Biochemist: The target is bacterial 7,8-dihydroneopterin aldolase, with this sequence: MGKKLSYTIRLNNVVVYGFHGVHPEEKTLGQRFEIDLEYRLKNPADPWKDEEHSTISYVNAHSIISRVCSEKSFNLIETLGNRIIEEMRESYLVDFIVVRIRKPSVPIQGILDYVEVEVVWQAESE

The starting design is a 64-residue minibinder: MRERIEALTREAERELEADPDSAKAFFLLQLLIFYFENNGYLDDPFYIKARELLREAEEHQRRQ

How does it sit on the target?

Structural biologist: The structures, and every verdict on binding, are computed rather than measured. The binder's second helix makes most of the contacts, laying F27, L31 and F34 across target residues 23–32 and the loop around S105. Binder F34, Y35 and N38 meet target Y17, on a strand. The first helix rests against target E25, T28 and L29, and the third reaches target I111.

Biochemist: What would you expect the first substitution in the binder, Y35→H, to do to binding?

Structural biologist: Probably strengthen it, so this design becomes the incumbent, on which the next step builds. Both residues touch target L29 and make a backbone hydrogen bond with target Y17, so the contacts don't explain the gain.

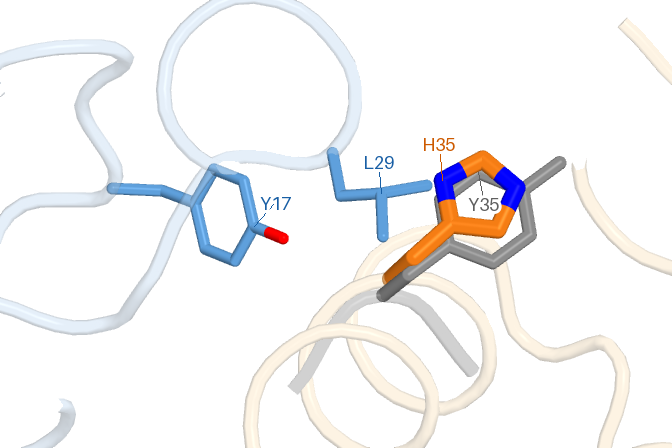
Y35→H beside target Y17 and L29, with the old side chain gray, the new one orange and target residues blue. Dashes in these pictures mark polar contacts in a single prediction; only those that persist from model to model count as bonds in the text.

Biochemist: Imagine the incumbent with only N38→F changed. How would its affinity compare?

Structural biologist: Far lower, by prediction. Phenylalanine lies against target Y17 just as asparagine does, which suggests that a nonpolar ring is a poor replacement for the small polar amide.

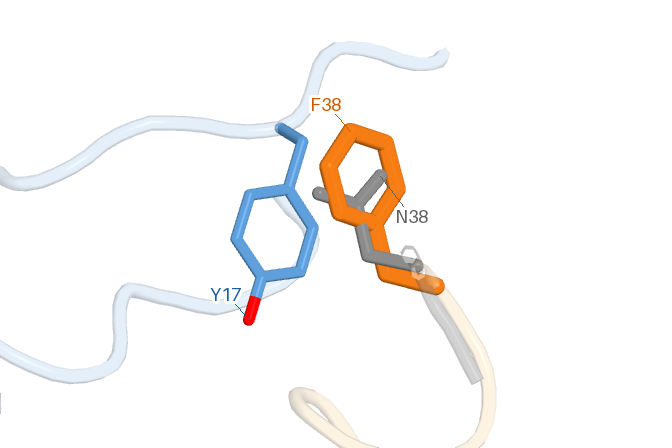
N38→F beside target Y17.

Biochemist: Hypothetically, would A23→R make binding worse or better?

Structural biologist: Worse, in the model. Alanine, early in the second helix, touches target I108. Arginine also reaches target P107 and Q109 and hydrogen-bonds to the I108 backbone, but accommodating a long, charged side chain may cost more than those contacts repay.

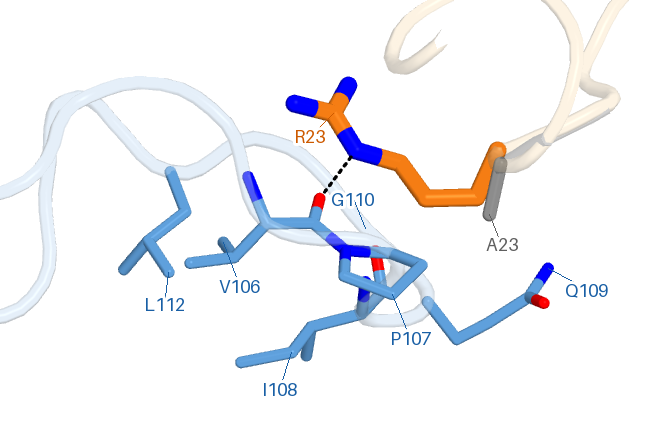
A23→R by the target loop containing P107, I108 and Q109.

Biochemist: Would F27→V hurt how the binder sticks?

Structural biologist: Yes, it's predicted to hurt. The ring bridges target H23 and E26 on one side and S105, V106 and P107 on the other. Valine keeps only the latter group, apparently being too short to span the gap.

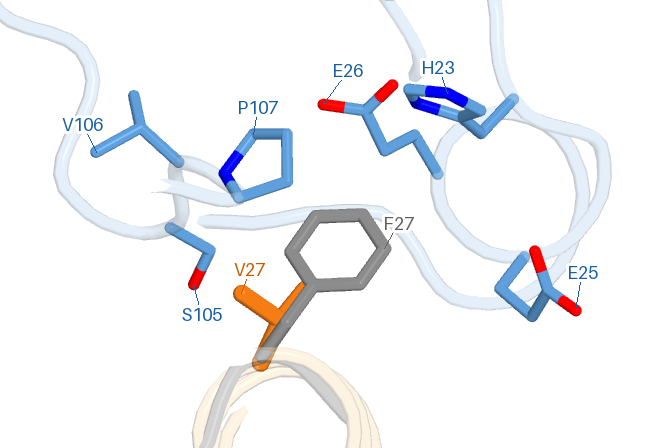
F27→V among target H23, E26, S105, V106 and P107.

Biochemist: What should Q61→E do to binding strength, if anything?

Structural biologist: Probably nothing, so glutamine stays. Either side chain rests on target I111 from the third helix, and the added charge finds no evident partner.

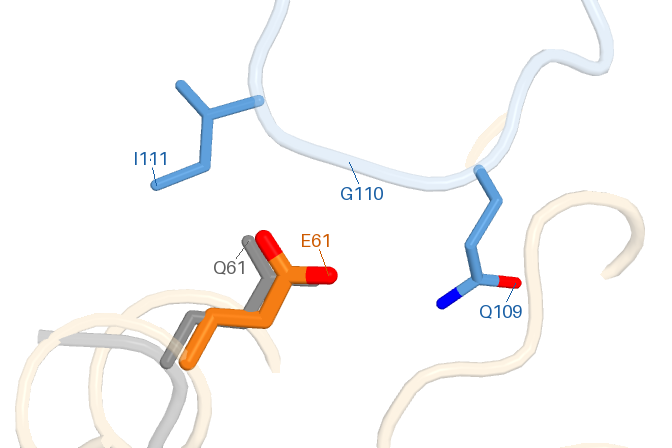
Q61→E near target Q109, G110 and I111.

Biochemist: Suppose the only difference is L32→V. Where does affinity end up?

Structural biologist: Below the incumbent's, as computed. Leucine reaches from the second helix to target L29, whereas the shorter valine hardly grazes it, probably giving up useful hydrophobic contact.

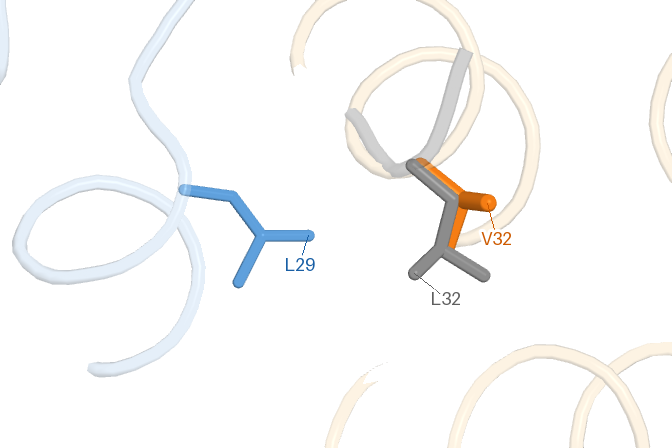
L32→V beside target L29.

Biochemist: Would binding be better or worse with Q61→A?

Structural biologist: Neither, by prediction, and it isn't kept. Alanine still meets target I111, while binder R62 gains contact with that residue and binder A23 with target Q109. The glutamine amide seems dispensable.

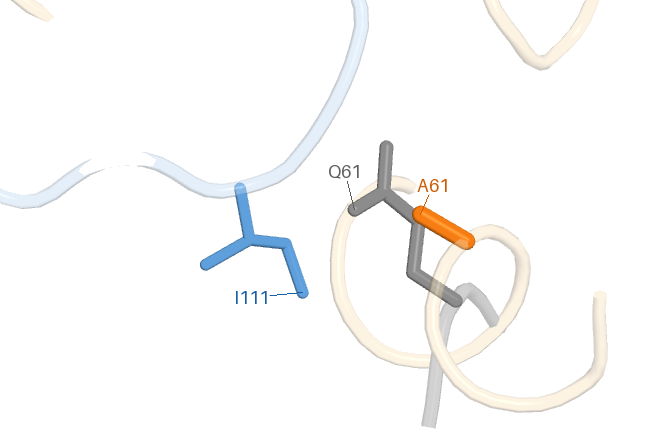
Q61→A beside target I111.

Biochemist: Would N38→L harm binding?

Structural biologist: Yes, it's predicted to hurt badly. Asparagine sits against target Y17, but with leucine the binder can't be placed reliably, leaving no new contacts to interpret. Together with phenylalanine, this hints that the position needs polarity.

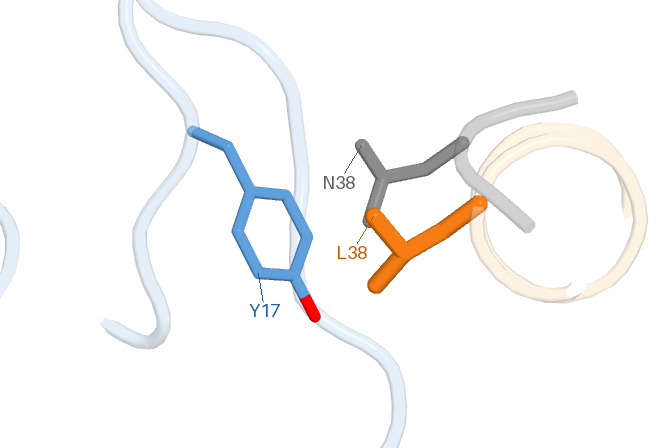
N38→L with target Y17.

Biochemist: What effect on binding do you expect from F34→G?

Structural biologist: It probably weakens it. Phenylalanine contacts target Y17, Q31, R32 and P104, with a backbone hydrogen bond to Y17. Glycine only brushes Y17 and may also loosen the helix. New contacts from binder D21 and A23 to target Q109 don't make up the loss.

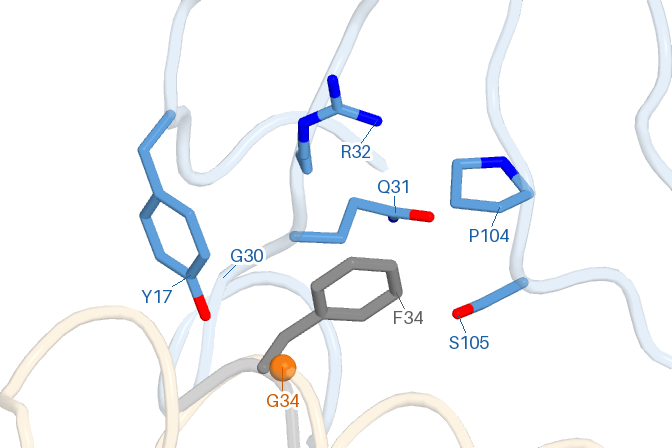
F34→G among target Y17, Q31, R32 and P104.

Biochemist: Picture the incumbent with just L8→Y. How does affinity compare?

Structural biologist: It's predicted to be higher, and Y8 joins H35 in the incumbent. From the first helix, leucine touches only target E25, while tyrosine covers T28 and L29 too. That broader fit along the target helix may outweigh a new close approach between binder E11 and target E25, both negative.

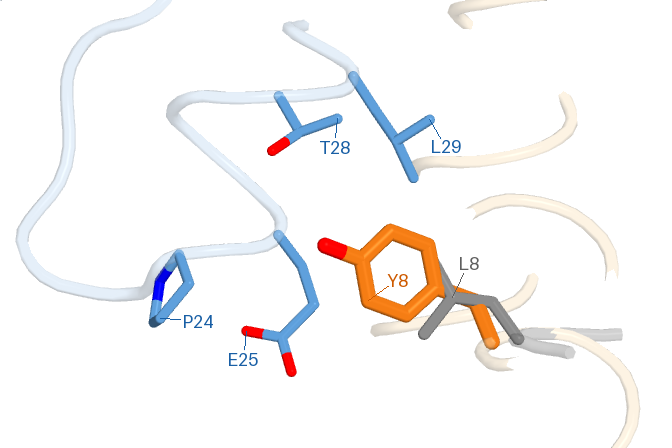
L8→Y against target E25, T28 and L29.

Biochemist: Would L31→E make for better binding or worse?

Structural biologist: Far worse, the prediction says. Leucine nestles among target E25, E26, L29, Q31 and S105, and the glutamate version has no trustworthy placement. Burying a negative charge beside two target glutamates would plausibly be costly.

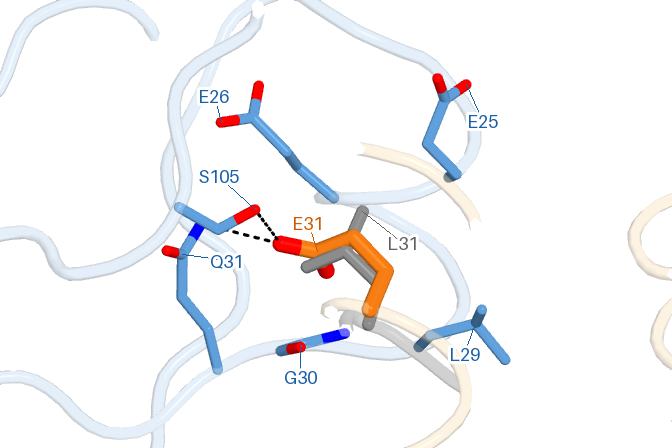
L31→E with target E25, E26, L29, Q31 and S105.

Biochemist: Does L28→I weaken the binder's hold?

Structural biologist: No, likely no real effect, so leucine remains. These similarly sized hydrophobic residues both lean on target E25. Binder F27 now touches that glutamate too, without apparent benefit.

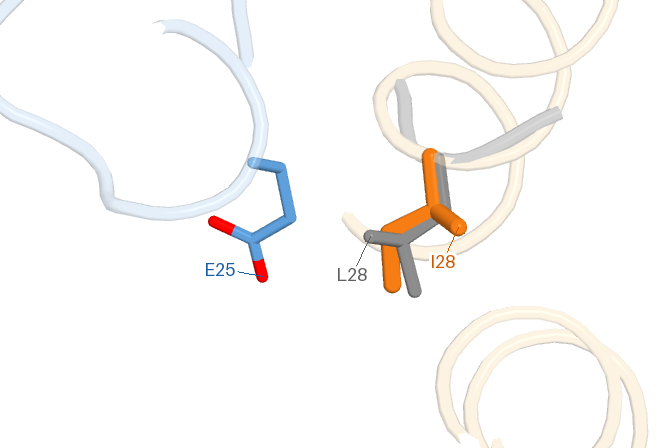
L28→I beside target E25.

Biochemist: What would N38→H do to the strength of binding?

Structural biologist: Probably nothing, and the incumbent keeps asparagine. Histidine preserves the contact with target Y17. Since this polar ring is tolerated where phenylalanine and leucine are not, polarity seems to matter more than size.

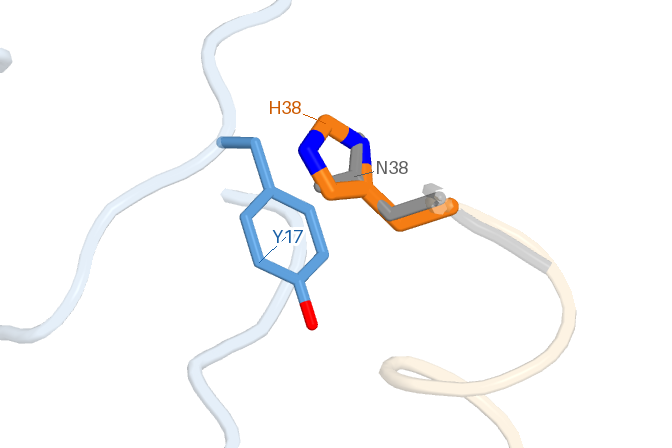
N38→H beside target Y17.

Biochemist: Take a version differing only by F27→Y. How would its affinity compare?

Structural biologist: Much lower, as modelled. Tyrosine keeps all of phenylalanine's partners and adds target E25, so lost contact isn't the explanation. Perhaps the hydroxyl crowds a snug site, or sheds water without gaining a hydrogen bond.

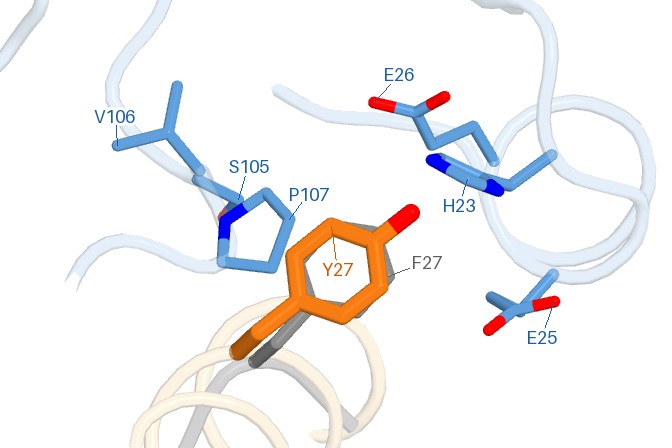
F27→Y among target H23, E25, E26, S105, V106 and P107.

Biochemist: Hypothetically, is binding better or worse with A23→L?

Structural biologist: It's expected to be worse. Leucine touches target I108 as alanine does, but the backbone hydrogen bond between binder D21 and target Q109 disappears. Arginine also fares worse, so there may be little room beside this loop.

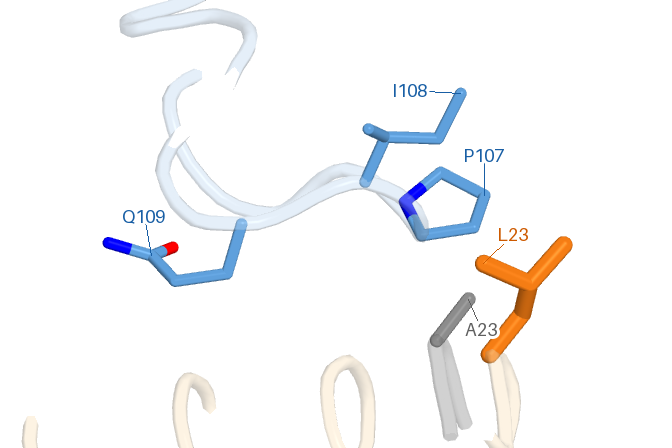
A23→L near target P107, I108 and Q109.

Biochemist: Would D21→L hurt binding?

Structural biologist: No, it likely makes little difference, and it isn't adopted. Aspartate, in a binder loop, makes that backbone hydrogen bond with target Q109, which leucine scarcely reaches. The bond thus looks expendable, and its loss alone probably doesn't explain the previous step.

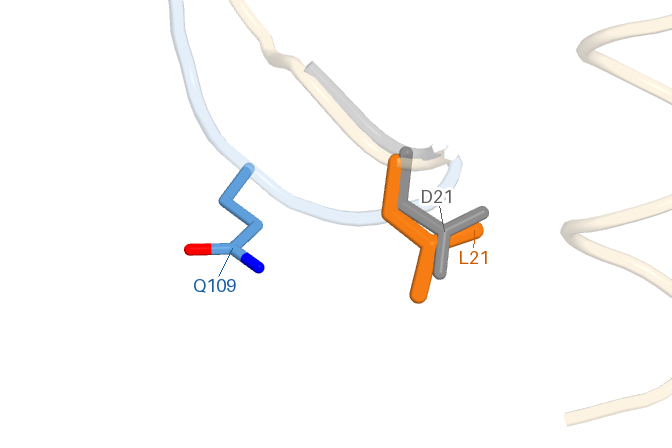
D21→L beside target Q109.

Biochemist: What do you expect Q61→Y to do to binding?

Structural biologist: Probably strengthen it, and it's carried forward. In the incumbent, glutamine by now only skims target I111. Tyrosine lies against both G110 and I111, and binder E58 and R62 also come into contact with I111. A broad ring may cover this target loop in a way that glutamate and alanine cannot.

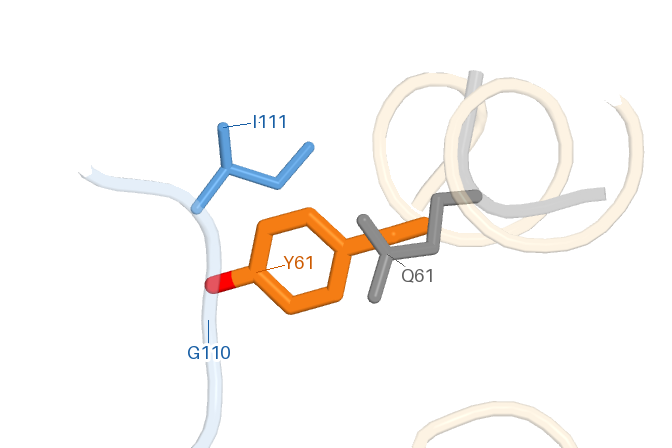
Q61→Y against target G110 and I111.

Biochemist: Imagine that incumbent with L31→G. What becomes of its affinity?

Structural biologist: The predicted affinity falls steeply. Leucine fills the space between target E25, E26, L29, Q31 and S105, and with glycine no dependable bound arrangement emerges. Glutamate does likewise, so the shared problem is probably the loss of hydrophobic bulk.

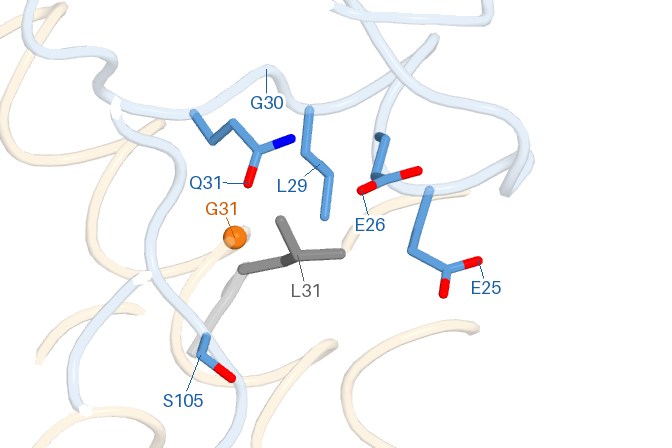
L31→G with target E25, E26, L29, Q31 and S105.

Biochemist: Would F26→Y leave binding worse or better?

Structural biologist: Worse, by prediction. Phenylalanine, on the second helix, is only just within reach of target G110 and I111. Tyrosine settles against I111, but binder A23 loses contact with target Q109. The hydroxyl may shift the fit along the loop, though that is uncertain.

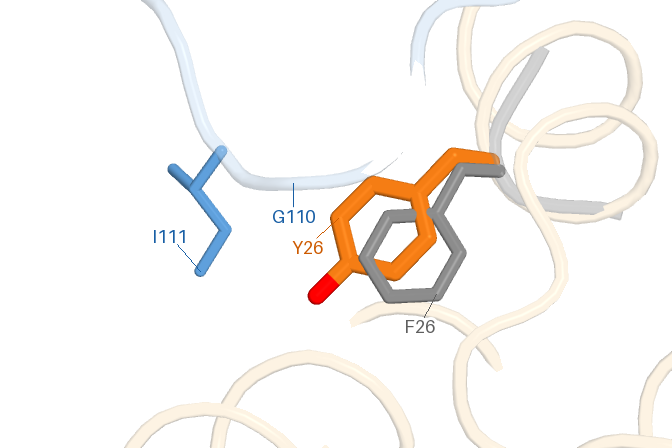
F26→Y near target G110 and I111.

Biochemist: Which design comes out best overall?

Structural biologist: The one carrying L8→Y, Y35→H and Q61→Y. It's predicted to bind far better than the start, with a confidently modelled interface.

Its sequence is: MRERIEAYTREAERELEADPDSAKAFFLLQLLIFHFENNGYLDDPFYIKARELLREAEEHYRRQ

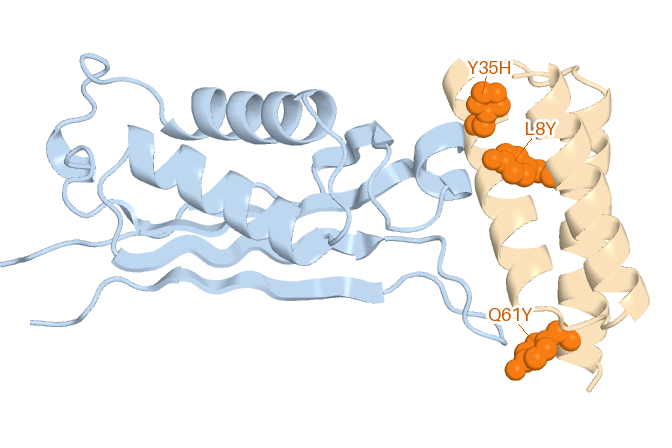
The whole final complex, with the target pale blue, the binder pale orange and the side chains from L8→Y, Y35→H and Q61→Y as orange spheres.

Biochemist: So what does this target want from a binder?

Structural biologist: The predictions favor a hydrophobic face on the binder's second helix: F27 bridging to the target loop around S105, L31 at the centre, L32 against target L29, and F34 over the target's strands. Around that core, they prefer histidine at binder position 35, tyrosine at 8 against the target helix, and tyrosine at 61 against target G110 and I111.

They also favor keeping binder position 23 small and 38 polar, as asparagine or histidine. The changes to avoid are shrinking the core side chains, putting a negative charge at 31, and adding a hydroxyl to binder F26 or F27. Binder positions 21 and 28 appear more forgiving, though each has only one substitution to judge by.